# Editing a minibinder against a Methylobacterium lysozyme inhibitor

The target was an Ivy family c-type lysozyme inhibitor from Methylobacterium, possibly a single domain of it: MRTLLAALFLAATAGEAVAADVYLFDLLHRPDYKRAYSAMLKSNPALPKWVAAYSRTLNGPSQAAKDISADGETYLLADVCKVHDCMDHKLQVIFSPDGRQAWGRLYENGNISWIGRPSPGLRKAAEQIEF

The starting design was a 70-residue minibinder: MITLDELAALREEVSRNSDLDPEVERRLWRELERVVRRGGGAREFLRVYREIVRGLWAWPQRNVELWLAA

Structure prediction before any mutation:
Amino acid sequence: MRTLLAALFLAATAGEAVAADVYLFDLLHRPDYKRAYSAMLKSNPALPKWVAAYSRTLNGPSQAAKDISADGETYLLADVCKVHDCMDHKLQVIFSPDGRQAWGRLYENGNISWIGRPSPGLRKAAEQIEF
Amino acid sequence: MITLDELAALREEVSRNSDLDPEVERRLWRELERVVRRGGGAREFLRVYREIVRGLWAWPQRNVELWLAA
């Protein structure tokens, strides 16, 4: 998984430099990840306005994506928060190993909710990761 | 070549799209100013940016790169 992301980032040069971080912004420029993300958002009609706005702008504070392991598979977690309200408004997006599915973990003023229905194993692994 | 005026404008945009501790933000702009003053190019600039904000809630370096290219 990480090699594929590094290769995408390194398309202009040899694939030997692997130090680049990947962000949600980068993933959403890939058709498979964009499709998975869009499907995730459509599955929840009551999304916060700031989440919908990010879908259009792709601007917002983010951390580098990280791997999470669940049920013997490696998933990719990327995140974004609400500009000027980051402490209380955060979204984690988790992509399946093949990049064709996505689930969201939304933090809003102390309340945590899921967008989509991840497996119990993925849910448990994701819940170990701080917002 | 990145100018000091461009650095000031970028600082406004990064601040508007990031959530960084004040100490980190001050270090970031101090180090980026040093790159600009010694005539460093965009590649060196973005590398320094990325290293300081790695793992933090910052405007991703790709957004900064696109801004600089505009």

The site included the target's helical Phe25 and Cys86, a loop from Leu58 to Gln63, and the strand residues Asp79, Val80, Cys81 and Lys90. The binder approached it mainly through a loop around Trp57 and the fourth helix that followed. All structures and binding effects here were computed predictions, presumably reasonable but not measured.

## Round 1

Arg54Lys/Asn63Asp was predicted to be very harmful, leaving no reliable bound structure. The binder's loop residue Arg54 had formed a salt bridge with target Asp21, while its Asn63, in helix 4, had rested on target Phe25 and hydrogen-bonded to target Asn59. Lysine keeps the positive charge, whereas aspartate replaces a hydrogen-bond donor with a negative charge. This round could not separate their effects.

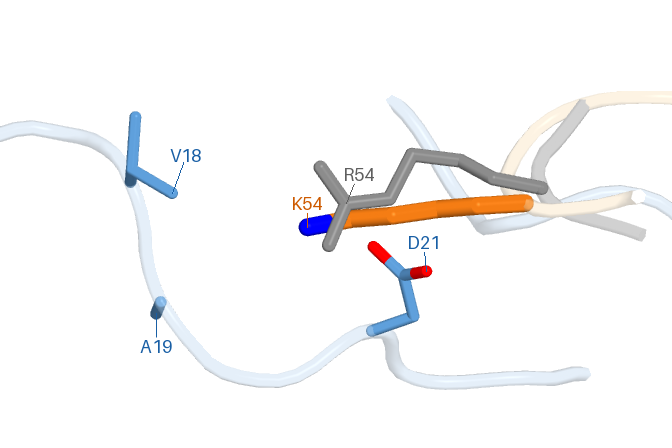
Arg54Lys near target Val18, Ala19 and Asp21, with the old side chain gray, the new one orange and target residues blue. Only one of the repeated predictions is pictured each time, with dashes for its possible hydrogen bonds; the discussion ignores those that don't recur across predictions.

## Round 2

With Asp5Glu/Glu6Arg, computed binding went up sharply, and this became the current lead. Both positions lay in the binder's first helix, and neither touched the target consistently before or after. The contacts did not explain the gain.

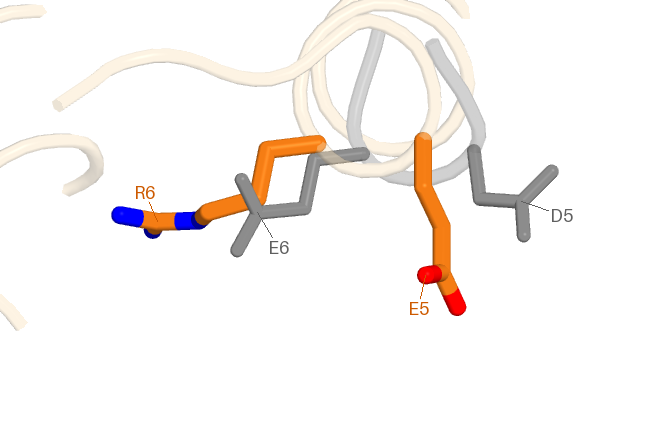
Asp5Glu/Glu6Arg, with no target residue close enough to draw.

## Round 3

Leu56Ala/Trp57Gly gave a far poorer predicted binder that could not be placed reliably. The binder's Leu56 had only grazed target Ser62 and Gln63, but Trp57 had lain against target Pro61, Ser62, Gln63, Asp79, Val80, Cys81, Cys86 and Lys90. Losing that broad ring was the likelier cause, though it was not tested alone.

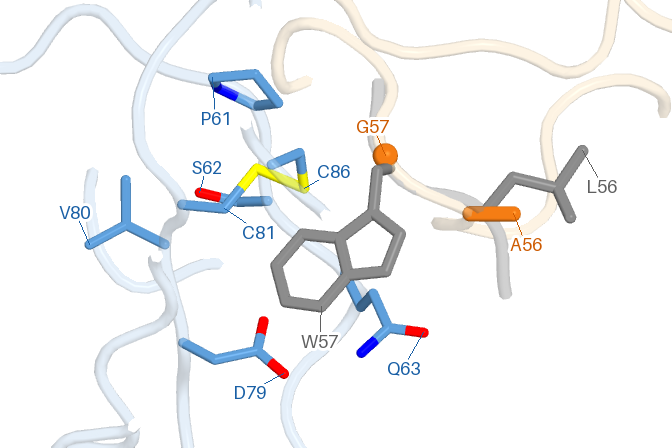
Leu56Ala/Trp57Gly laid onto the earlier design's pose, near target Pro61 to Gln63, Asp79 to Cys81, and Cys86.

## Round 4

Asn63Gln was expected to be a much stronger binder and became the current lead. The binder's new glutamine kept the contact with target Phe25 and the hydrogen bond to target Asn59, and added a hydrogen bond to the backbone of target Leu58. One extra methylene probably let the same neutral amide reach that backbone.

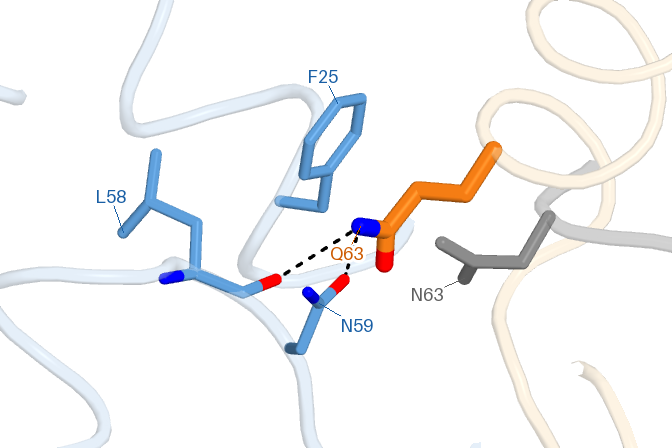
Asn63Gln beside target Phe25, Leu58 and Asn59.

## Round 5

Ala42Leu was predicted to be harmful and was dropped. Neither residue at this helix 3 position made steady contact with the target, yet the binder's Trp59 and Gln63 lost their hydrogen bonds to target Asn59. Binder Asn17 also moved from that residue to target Val83 and His84. The bulkier leucine may have shifted the binder's helices.

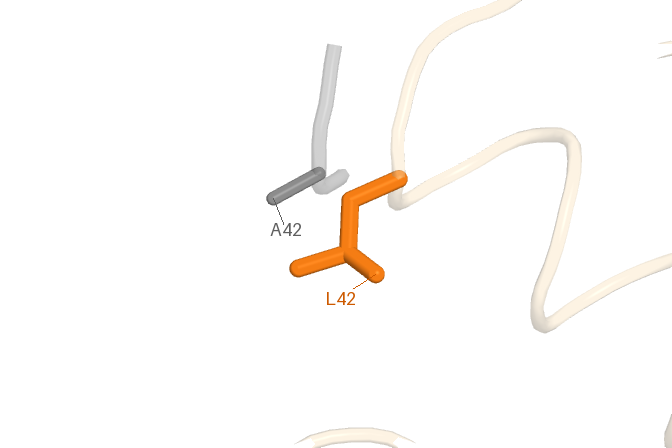
Ala42Leu, with no target residue within drawing range.

## Round 6

Arg26Glu/Arg47Glu/Leu56Lys was predicted to be harmless but no improvement, so the current lead stood. Binder position 26, in helix 2, stayed clear of the target. Position 47, in helix 3, lost a faint contact with target Val18, and Lys56 brushed target Ser62 and Gln63 as leucine had. The binder's Arg50 gained contact with target Asp21.

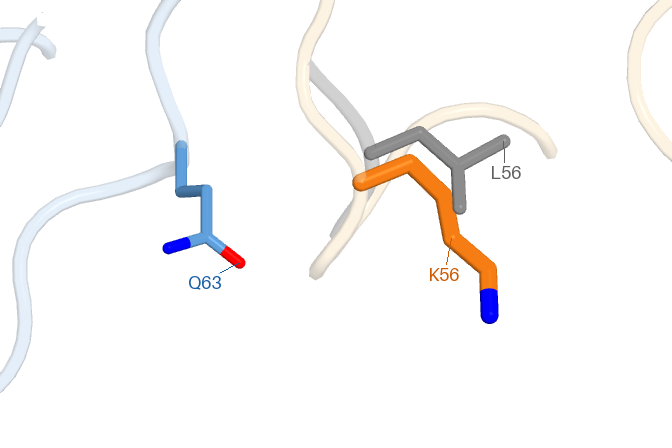
Leu56Lys beside target Gln63.

## Round 7

Asn17Met/Arg47Glu/Leu56Lys gave a better predicted binder, which became the current lead. The binder's Met17, in helix 1, lay against target Asn59 as asparagine had. Glu47 grazed target Ala19, Lys56 remained peripheral, and binder Arg50 again gained contact with target Asp21.

Comparison with round 6 pointed toward methionine, whose flexible nonpolar chain may have fitted more snugly. That round also contained Arg26Glu, however, so the credit was uncertain.

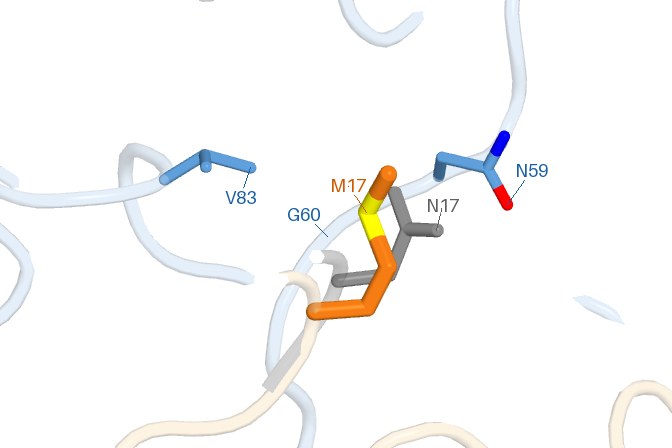
Asn17Met near target Asn59, Gly60 and Val83.

## Round 8

Gln63Asp sent computed binding far down, and no dependable complex emerged. The binder's glutamine had touched target Phe25 and hydrogen-bonded to target Leu58 and Asn59. Aspartate is shorter, cannot donate hydrogen bonds when charged, and is costly to bury beside an aromatic ring. This single edit suggested that aspartate could also account for round 1.

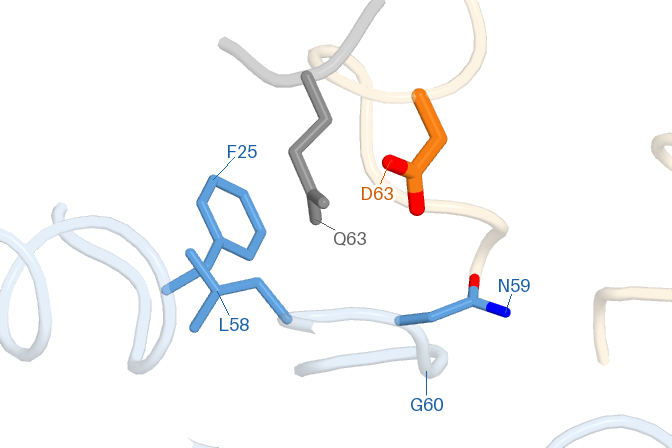
Gln63Asp near target Phe25, Leu58, Asn59 and Gly60.

## Round 9

Met17Phe/Trp57Leu/Gln63Met was expected to be a far weaker binder, and its placement was uncertain. Phenylalanine put a rigid ring where the binder's Met17 had met target Asn59. Leucine offered less surface than tryptophan for the patch around target Pro61 and Val80, and methionine lacked the amide that had bonded to target Leu58 and Asn59. Any of these could have contributed.

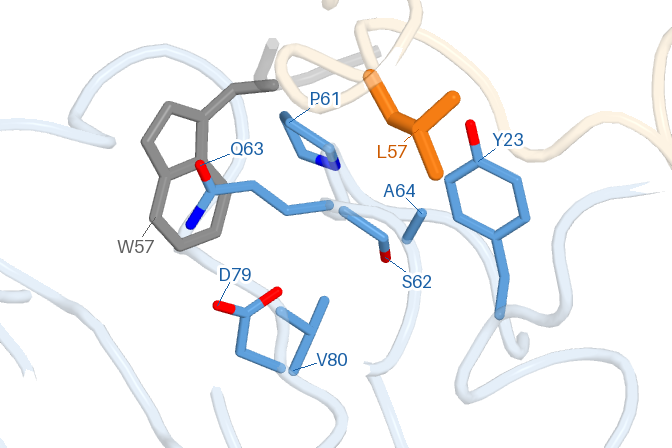
Trp57Leu laid onto the earlier design's pose, near target Tyr23, Pro61 to Ala64, Asp79 and Val80.

## Round 10

Lys56Gly/Leu66Ala was predicted to be very harmful. The binder's Gly56 still skimmed target Ser62 and Gln63, but in helix 4, Ala66 lost leucine's contact with target Phe25. A new salt bridge from binder Arg62 to target Asp26 did not compensate. Lost hydrophobic cover was a plausible cause, though glycine may also have loosened the loop.

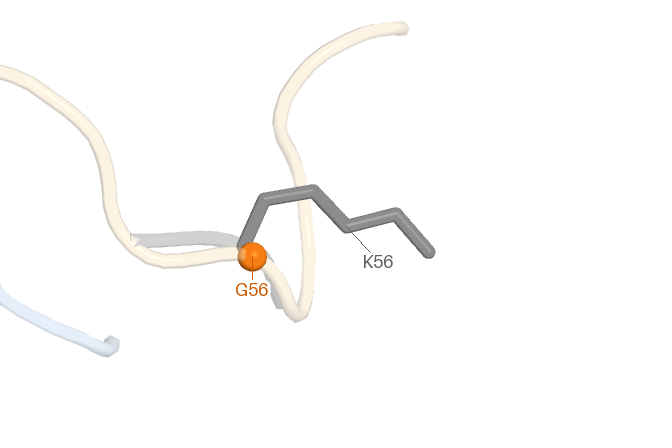
Lys56Gly, with no target residue near enough to show.

## Round 11

For Ala58Tyr/Leu66Val, computed binding fell steeply. The binder's Tyr58 kept the backbone-to-backbone hydrogen bond with target Ser62, but Val66, like alanine, lost touch with target Phe25. The Arg62 salt bridge to target Asp26 reappeared. Binder Met17 moved from target Asn59 to Pro61 and Val83, and binder Trp59 lost its hydrogen bond to target Asn59. Tyrosine's bulk, valine's shorter reach, or both could have been responsible.

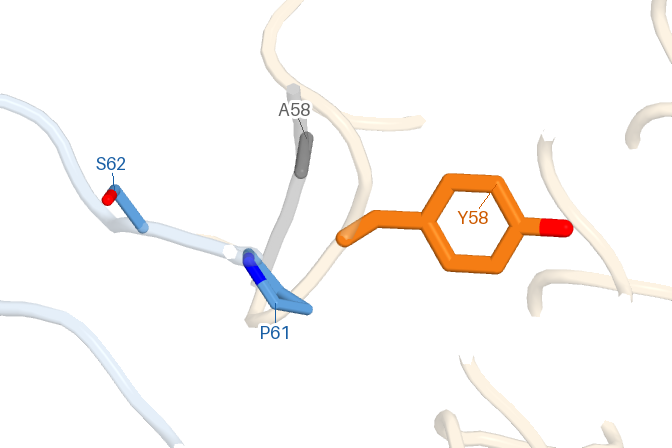
Ala58Tyr beside target Pro61 and Ser62.

## Round 12

Ser18Asp/Asp19Asn/Lys56Ile made a much poorer predicted binder. In the loop after helix 1, binder position 18 traded a faint contact with target Pro61 for one with Met87, while Asn19 stayed against target Cys86. Ile56 remained marginal. Elsewhere, binder Met17 slid from target Asn59 to Pro61, binder Arg50 no longer rested against target Asp21, and binder Arg54 lost its salt bridge there. The binder appeared to have shifted, for reasons not traceable to one edit.

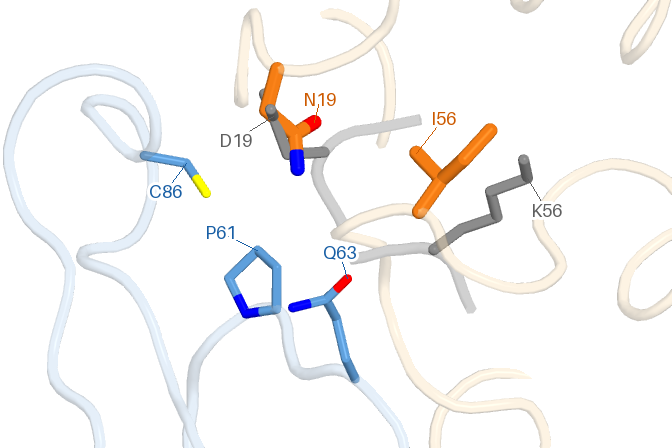
Asp19Asn and Lys56Ile near target Pro61, Gln63 and Cys86.

## Round 13

Met17Asn/Lys56Ser/Gln63Asn was expected to bind far more weakly. Binder positions 17 and 56 kept their partners, and binder Asp19 gained a hydrogen bond to the backbone of target Cys86. The binder's Asn63 still met target Phe25 and Asn59 but no longer bonded to the Leu58 backbone. This mirrored round 4, so the shorter amide probably explained much of the loss.

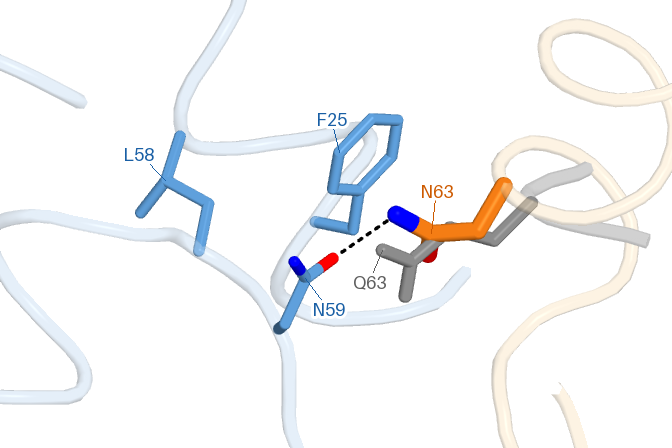
Gln63Asn beside target Phe25, Leu58 and Asn59.

## Round 14

Asp19Glu/Arg50Lys/Trp57Phe was predicted to be severely harmful, with no trustworthy binding arrangement. The binder's Asp19 had touched target Cys86. Its Arg50, in helix 3, had lain against target Ala19 and Asp21, hydrogen-bonding to the first's backbone and forming a salt bridge with the second. Lysine offers fewer hydrogen-bonding options, and phenylalanine is smaller than tryptophan. Keeping each residue's chemical class was not enough in this combination.

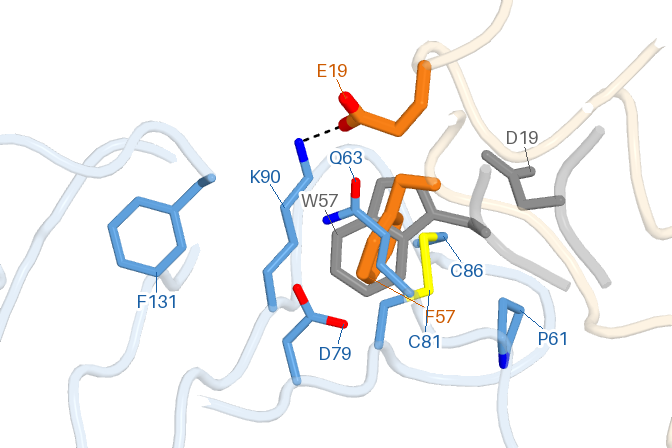
Trp57Phe and Asp19Glu near target Pro61, Gln63, Asp79, Cys81, Cys86, Lys90 and Phe131.

## Round 15

Arg50Leu drove computed binding far down. The binder's leucine only brushed target Ala19, Asp21 and Tyr23, and could supply neither the backbone hydrogen bond nor the salt bridge. Binder Leu66 also lost contact with target Phe25, suggesting that arginine helped position the wider interface.

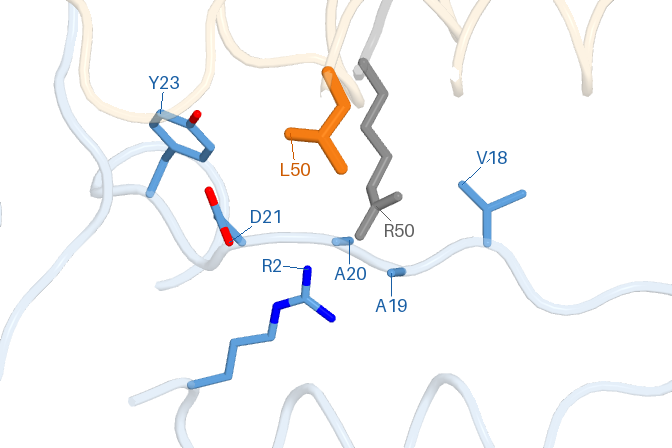
Arg50Leu near target Arg2, Val18, Ala19, Ala20, Asp21 and Tyr23.

## Round 16

Arg54Lys was predicted to be harmless, with no clear gain, and the current lead was kept. The binder's lysine lost the salt bridge to target Asp21 and made no steady contact. That bridge seemed dispensable here, perhaps because binder Arg50 also engaged the aspartate. This further implicated Asn63Asp in round 1.

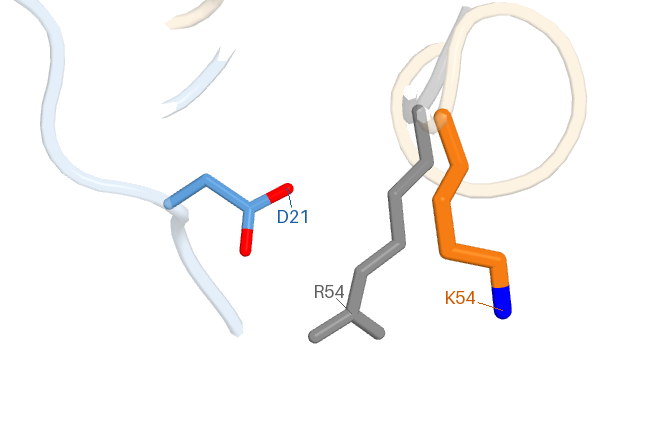
Arg54Lys beside target Asp21.

## The overall best design

The round 7 design, carrying Asp5Glu/Glu6Arg/Asn17Met/Arg47Glu/Leu56Lys/Asn63Gln, was a far better predicted binder than the start, with a confidently modelled interface.

Its sequence was: MITLERLAALREEVSRMSDLDPEVERRLWRELERVVRRGGGAREFLEVYREIVRGKWAWPQRQVELWLAA

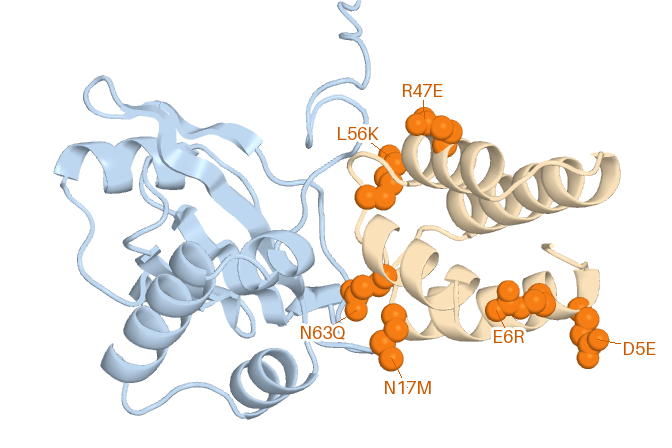
The whole final complex, with the target pale blue, the binder pale orange and side chains that differ from the start as orange spheres.

## What this target wants from a binder

Single edits gave the clearest guidance. The predictions favored glutamine at binder position 63, a neutral amide long enough to bond to both target Asn59 and the Leu58 backbone while touching Phe25. They also favored arginine at binder position 50, facing target Asp21 and the Ala19 backbone. The arginine at binder position 54 was replaceable by lysine.

Combined edits suggested keeping tryptophan at binder position 57 for the broad patch around target Pro61 and Val80, leucine at 66 to reach target Phe25, and perhaps methionine at 17 against target Asn59. The binder's Ala58 backbone and Trp59 supplied hydrogen bonds to target Ser62 and Asn59, its Pro60 and Arg62 helped cover target Phe25, and its Asp19 met target Cys86.

The predictions disfavored aspartate or the shorter asparagine at binder position 63, leucine at 50 and, less certainly, smaller side chains at 57 and 66. Away from the interface, they favored the Glu5/Arg6 pair and alanine over leucine at 42, so even positions that made no steady target contact deserved care.